Tuning a nanobody against a Micromonospora acyl carrier protein

An aspartate beside a threonine, one helical turn past a pair of alanines, is the landmark of this site on the acyl carrier protein from Micromonospora. The rest of the helical surface mixes arginines, another aspartate and a glutamine with leucine and valine.

The target sequence was: MSSRLVRLVADVLALPVDQVDAQTGPATTAAWVSLRHLQIVAAVEDTYGIAITPREIRAVRSVADLRELLARRGIEE

The starting nanobody was: QLQLVESGGGLVQAGGSMRLSCAASRNILVYEVGWHRQAPGKQRELVAKIYNGSTDYADSVKGRFTISRDNTKNTVYLQMNSLKVEDTAVYYCAAENLYSGRSYWGQGTQVTVSS

In silico complex, binder last:
């Protein structure tokens, strides 16, 4: 049962959802290149109705980091 | 906010072809994007929609219209061939975020098919 965040990230990366987990990130996933990084951020912003700062964008290294970022805004994933 | 701008409409003779474009203000990877149309005095109807390579068409346009997407340009196209007078309508681009359910609509572009 994949979370909405995991499904969203898998969709942007064009990966099967079962290949995306909390540790998935730019350093461990060939598909997660700089362009896709920005696309993931934009999709998260629209999906959850939040704004992500440039500092936060640079700090995201995994799906777990995105989940933590959402948690700081009161959004549970 | 996702903004959508339609272009490519105008006047065309029956039997002719026309291509509409829907330019999005940002990437459209998580959106189902569709074209809808509304003729005078009629309800707005879905014409075609596309998500992740999957397409669906209204019966009235199958075989004549083709929807496609260019993710590098954040643009969705509607190629309209073998146009009929009954295709005359305002054509609207709409996008639905499949993860939130939010919808965004363009302002529309007029297509007029003359006999």
């Amino acid at each position: 049962m994949s979370s909405r965040l995991v499904r969203l990230v898998a969709d942007v990366l064009a990966l099967p959802v079962d290949q995306v987990d909390a540790q998935t990130g730019p350093a461990t996933t060939a598909a997660w290149v700089s362009l896709r990084h920005l696309q993931i951020v934009a999709a998260v912003e629209d999906t959850y109705g939040i704004a992500i700062t440039p500092r936060e964008i640079r700090a995201v290294r995994s799906v777990a980091d995105l989940r933590e970022l959402l948690a700081r805004r009161g959004i549970e994933e | 906010q996702l903004q959508l701008v339609e272009s490519g409409g105008g006047l065309v003779q029956a039997g002719g072809s026309m291509r509409l474009s829907c330019a999005a203000s940002r990437n459209i990877l998580v959106y189902e994007v569709g074209w809808h149309r509304q003729a005078p005095g009629k309800q707005r109807e879905l014409v075609a929609k596309i998500y992740n390579g999957s397409t669906d068409y209204a019966d009235s346009v199958k075989g004549r219209f083709t929807i496609s997407r260019d993710n590098t340009k954040n643009t969705v196209y509607l190629q309209m061939n073998s146009l009929k007078v009954e295709d005359t309508a305002v054509y609207y681009c709409a996008a639905e975020n499949l993860y939130s359910g939010r919808s965004y609509w363009g302002q529309g572009t007029q297509v007029t098919v003359s006999s």

All structures and effects here came from computation, not experiment. Numbering runs sequentially along each chain and follows no antibody scheme. Each substitution was made in a binding loop (CDR) of the working design, meaning the best nanobody so far. The starting nanobody could not be placed reliably on the target.

The first design changed R to V at position 26, in CDR1. Put simply, it was predicted to stick about as tightly as before. The valine found no lasting contact with the target and was not kept.

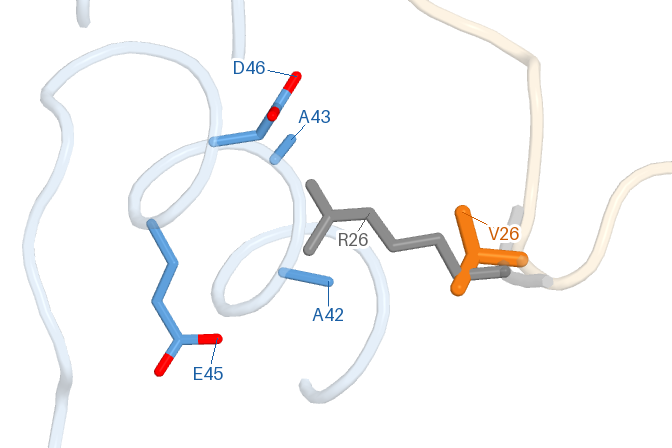
R to V at position 26, with the old side chain gray, the new one orange, and target A42, A43, E45 and D46 blue. In every panel, a dashed line is a polar contact in that particular model; a bond that most other predictions lack is treated as absent in the text.

For the design with V to R at position 30, also in CDR1, predicted affinity fell. Neither version settled into a definite position, so no contact could explain the cost of this long, charged side chain.

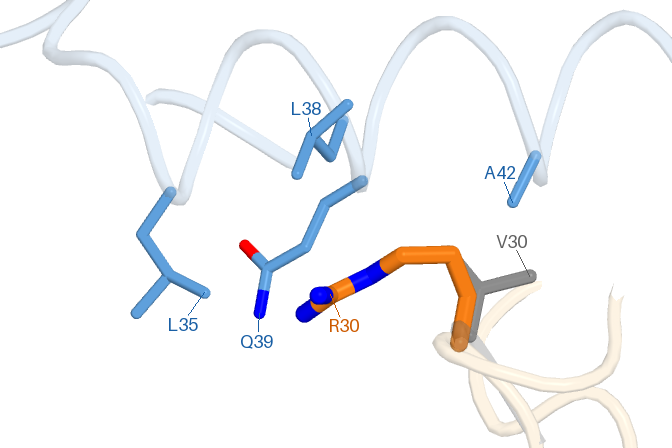
V to R at position 30 near target L35, L38, Q39 and A42, with the old binder laid onto the new pose.

In CDR3, N to R at position 97 lowered computed binding. The placement was again too uncertain to say why, and the asparagine stayed.

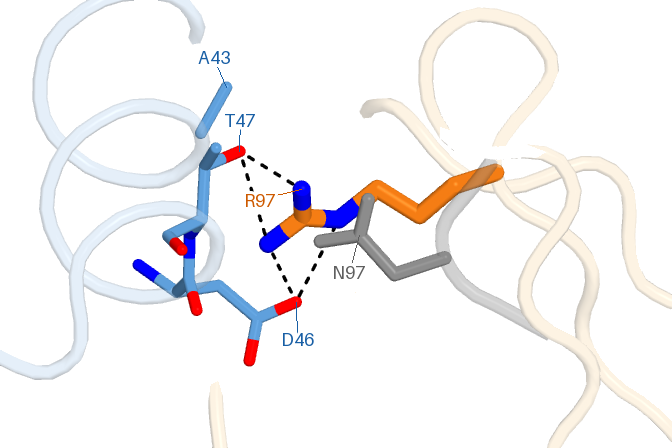
N to R at position 97, with target A43, D46 and T47.

L to F at position 29, when placed in CDR1 of the working design, left predicted binding about where it was. The aromatic ring brought no clearer binding mode, and leucine was retained.

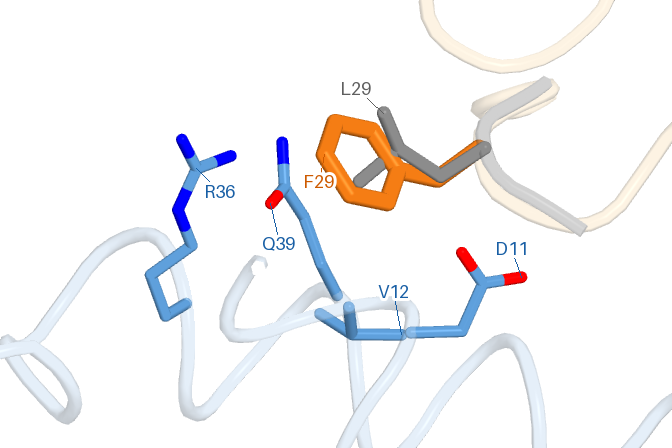
L to F at position 29, with target D11, V12, R36 and Q39.

Carrying R to K at position 102, in CDR3, the modelled complex appeared more stable than the working design. The nanobody now took a defined position, with the lysine hydrogen bonding to the backbone of target D46. Both side chains are positive, so the gain probably reflected shape or bonding geometry, with a compact ammonium group replacing a broad guanidinium. This became the working design.

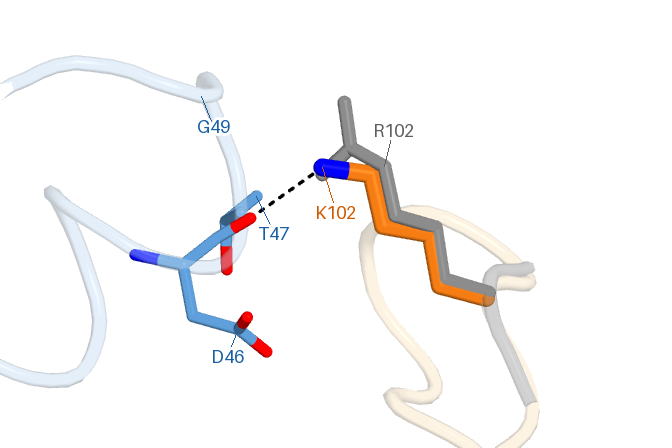
R to K at position 102, with target D46, T47 and G49.

Next came L to Y at position 29, which was predicted to make the binder stick less tightly. Leucine had rested against target V12 and Q39. Tyrosine kept those contacts and also reached target R36, packing against it and forming a hydrogen bond. The added contacts did not account for the loss, and leucine stayed.

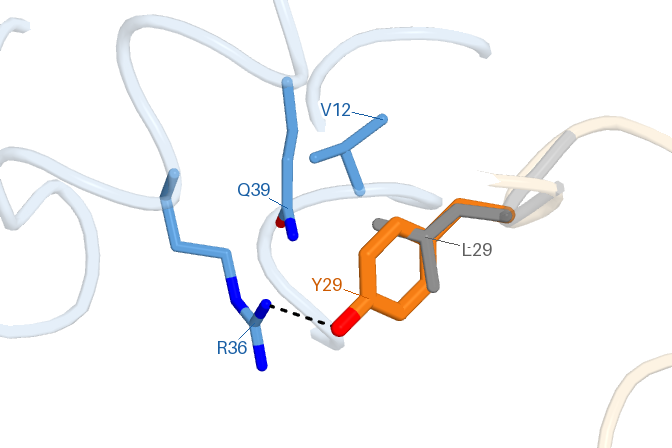
L to Y at position 29, with target V12, R36 and Q39.

For the design combining L to F at position 29, N to R at position 52 and K to R at position 102, predicted affinity dropped. Phenylalanine added target R36 to the packing on V12 and Q39. In CDR2, where asparagine had only grazed target D11, arginine lay against it, formed a salt bridge and hydrogen bonded to its backbone. Binder R102 traded the backbone bond to target D46 for a salt bridge, while binder S100 lost its contact with target T47. New charge pairs were evidently not enough, though no single substitution could be blamed.

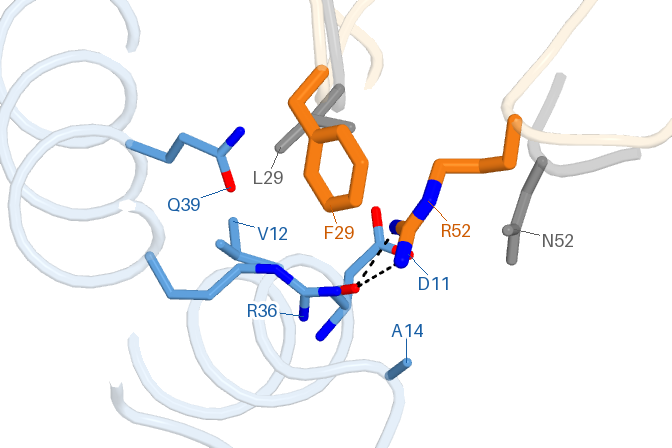
L to F at position 29 and N to R at position 52, with target D11, V12, A14, R36 and Q39.

Back in CDR3, L to K at position 98 raised computed binding. Neither residue touched the target consistently, so direct contacts did not explain the gain. Lysine may have suited an exposed position better, or influenced the loop around it. It joined K102 in the working design.

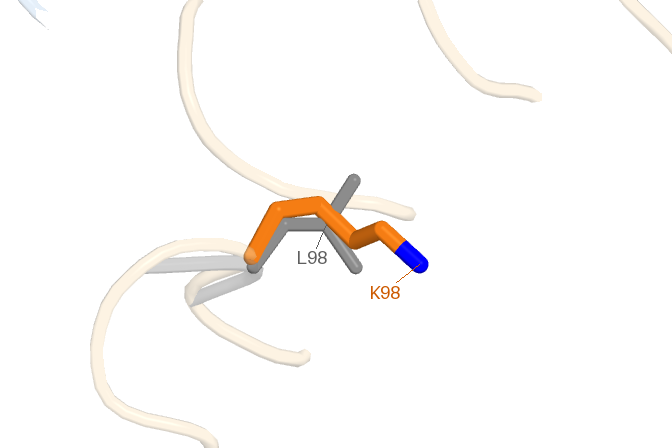
L to K at position 98, with no target residue close enough to be drawn.

N to D at position 97, when placed in this working design, shifted predicted binding sharply for the worse. Asparagine had hydrogen bonded to target D46 and T47, and with aspartate the nanobody lost its defined placement. The two are nearly the same size, which pointed to chemistry. An amide can donate hydrogen bonds, whereas a carboxylate cannot and would probably repel target D46.

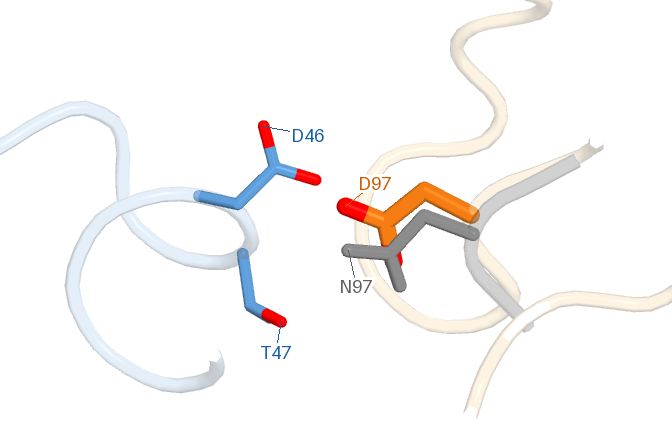
N to D at position 97 near target D46 and T47, with the variant laid onto the earlier design's pose.

Carrying N to L at position 97, Y to N at position 99 and S to F at position 100, the modelled complex appeared less stable. Binder Y99 had lain across target R4, R7, L8 and D11, hydrogen bonding to D11 and the R7 backbone, and through its own backbone to R4. The nanobody now sat differently, and its N99 merely brushed target D11, V12, A14 and R36. Leucine gave up the bonds to target D46 and T47 to rest on Q39, A42 and A43, while phenylalanine met target L8, V12 and A43 in place of T47. The new hydrophobic packing apparently did not repay what the loop had lost.

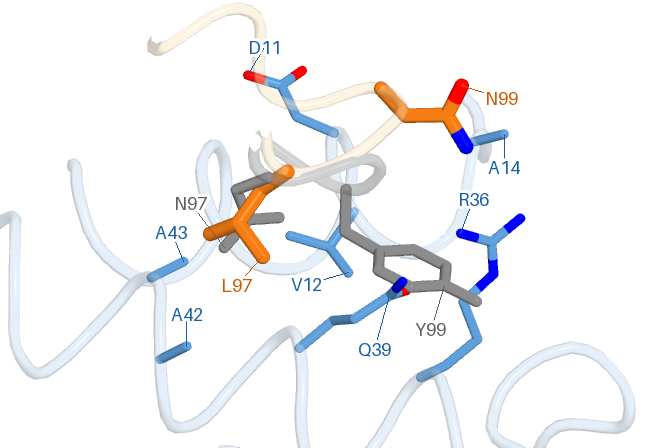
Y to N at position 99 and N to L at position 97 near target D11, V12, R36, Q39, A42 and A43, with the old binder laid onto the new pose.

Put simply, S to T at position 100 made the binder stick far less tightly in the prediction. Serine had nestled against target T47, and with threonine no dependable binding position emerged. Threonine adds only a methyl group, so either the space or the loop's conformation seemed intolerant of a larger, branched residue.

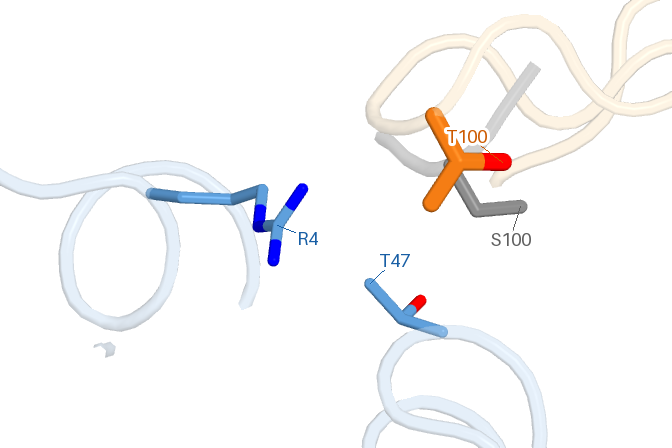
S to T at position 100, with target R4 and T47.

For the design with S to K at position 100, predicted affinity fell steeply. Lysine hydrogen bonded to the backbone of target D46 in place of serine's packing on T47. Taken with the threonine result, this suggested that smallness mattered more here than a new polar contact.

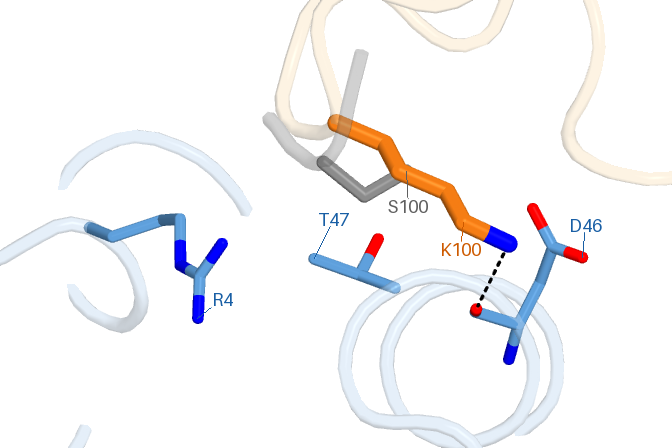
S to K at position 100, with target R4, D46 and T47.

Together, V to H at position 30, N to R at position 97 and Y to M at position 99 greatly lowered computed binding. The old residues had supplied packing on target A43, hydrogen bonds to D46 and T47, and the broad contact from R4 to D11, respectively. Without them the nanobody had no settled placement. Arginine at 97 had already been unfavorable alone, but the loss could not be divided among the three.

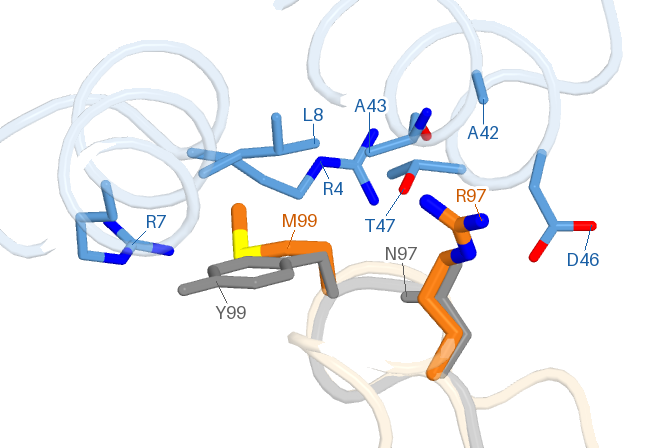
Y to M at position 99 and N to R at position 97 near target R4, R7, L8, D46 and T47, with the variant laid onto the earlier design's pose.

L to I at position 29, when placed in the working design, left predicted binding essentially unchanged. Leucine at this stage touched only target Q39, and isoleucine reached V12 as well, but binder Y104 lost its hydrogen bond to target D46. The changes may have offset each other, or both may have mattered little. The substitution was not carried forward.

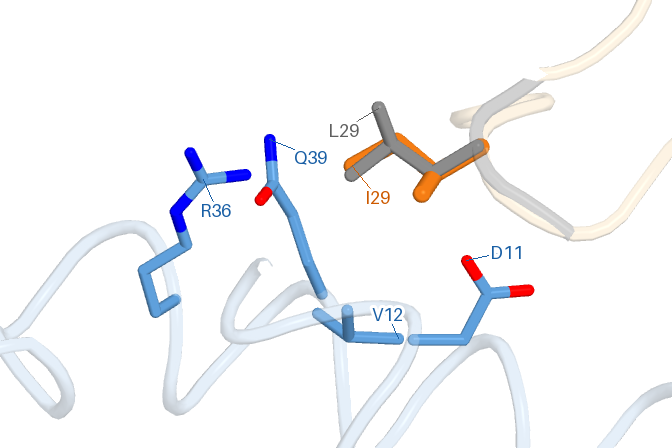
L to I at position 29, with target D11, V12, R36 and Q39.

Carrying Y to F at position 104, in CDR3, the modelled complex appeared about as stable as the working design. Removing the hydroxyl removed the hydrogen bond to target D46 and left the ring without a persistent contact. That bond therefore seemed to contribute little, although tyrosine was retained.

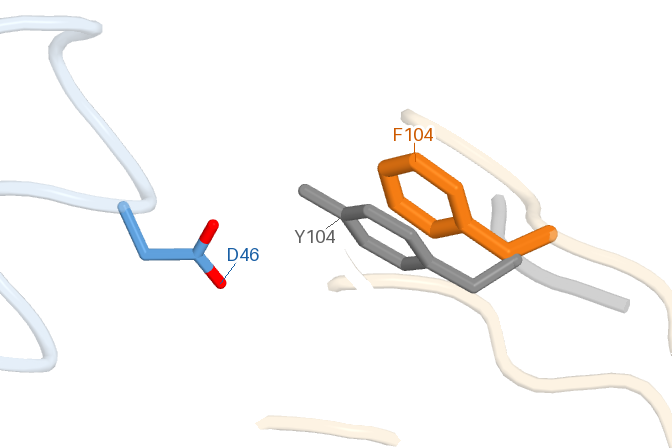
Y to F at position 104, with target D46.

The combination of L to I at position 29, V to I at position 30 and N to R at position 52 was predicted to make the binder stick more tightly. Binder I29 added target V12 to the contact with Q39, and the slightly larger I30 stayed against target A43. Binder R52 replaced asparagine's hydrogen bond to target D11 with packing and a salt bridge, a natural match for an acidic side chain. Still, I29 had been neutral alone, I30 was not tested alone, and R52 had appeared in an unfavorable combination, so the credit belonged to the set. All three entered the working design.

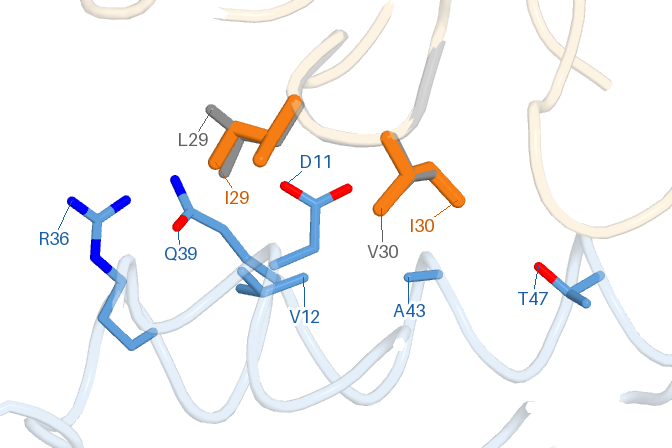
L to I at position 29 and V to I at position 30, with target D11, V12, R36, Q39, A43 and T47.

For the design with Y to V at position 31, N to F at position 97 and Y to W at position 104, predicted affinity fell a long way. Each original residue, Y31 from CDR1 and the others from CDR3, had hydrogen bonded to target D46, with binder N97 also reaching target T47. The variant could not be positioned with any certainty. A likely reason was that largely hydrophobic replacements left the carboxylate short of polar partners.

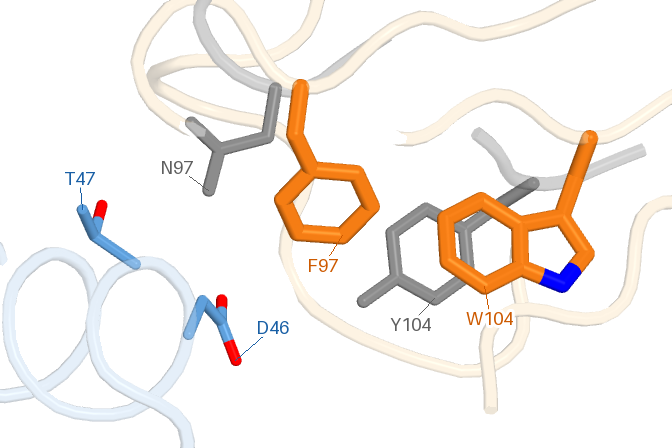
N to F at position 97 and Y to W at position 104, with target D46 and T47.

In another design, Y to F at position 51, N to P at position 97 and Y to F at position 104 lowered computed binding severely. Lacking the hydroxyl, F51 in CDR2 lost the hydrogen bond to target D11 and scarcely reached it. Packing replaced hydrogen bonding for the proline at target D46 and T47, and for binder F104 at D46. Elsewhere, binder I30 and Y31 gained packing on target D11 and D46, respectively, but binder I29 came away from target V12 and Q39, and binder Y99 lost its bond to the target R7 backbone. Since F104 had been neutral alone, suspicion fell on the other two substitutions or on the combination.

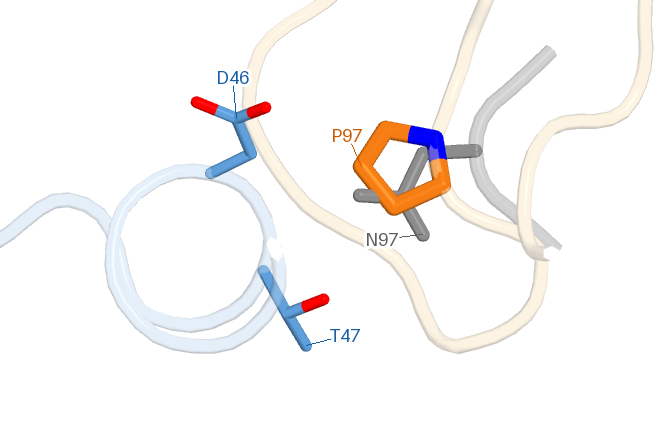
N to P at position 97, with target D46 and T47.

S to T at position 100, when placed in the updated working design, shifted predicted binding very unfavorably. This time the complex could be read, and threonine touched target T47 just as serine had. However, binder N97 lost its hydrogen bond to target D46, binder Y99 its packing on target T47, and binder I29 its packing on target Q39. The extra methyl group seemed to be accommodated at the expense of the surrounding interface.

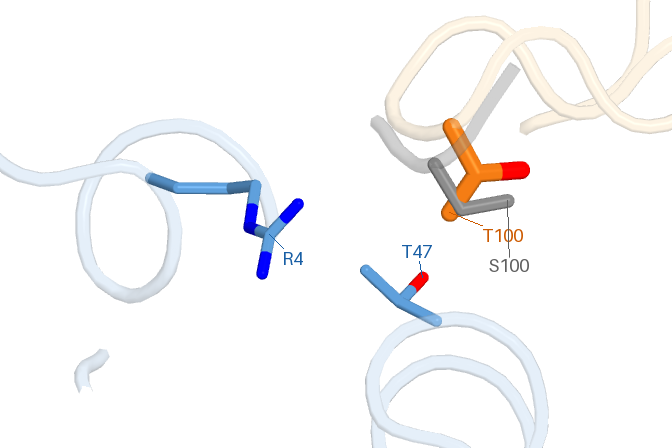
S to T at position 100, with target R4 and T47.

The best design overall carried L to I at position 29, V to I at position 30, N to R at position 52, L to K at position 98 and R to K at position 102. Its predicted binding was far better than that of the starting nanobody, although its interface was modelled with only moderate confidence.

Its sequence was: QLQLVESGGGLVQAGGSMRLSCAASRNIIIYEVGWHRQAPGKQRELVAKIYRGSTDYADSVKGRFTISRDNTKNTVYLQMNSLKVEDTAVYYCAAENKYSGKSYWGQGTQVTVSS

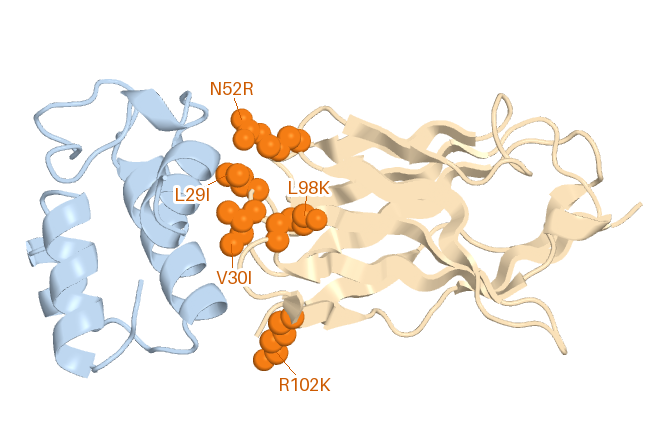
The whole final complex, with the target pale blue, the binder pale orange, and the side chains that differ from the start as orange spheres.

Against this target, the predictions favored a binder that gave both aspartates polar partners. Target D46 was met by binder Y31, N97 and Y104, where the neutral amide at 97 appeared critical and the hydroxyl at 104 dispensable. Target D11 was met by binder Y51, R52 and Y99, with that last tyrosine also covering target R4, R7, L8 and T47. A small serine at 100 fitted against target T47. In CDR1, aliphatic residues at 29 and 30 suited target V12, Q39 and A43, and binder N27 also rested on Q39. Lysine was favored at 98 and 102, although neither was among the final contacts.

The predictions argued against either charge at 97, a larger residue at 100, tyrosine at 29 and arginine at 30. They also disfavored combinations that removed binder Y99 or exchanged the aspartates' hydrogen-bonding partners for hydrophobic groups, even when those exchanges created new packing.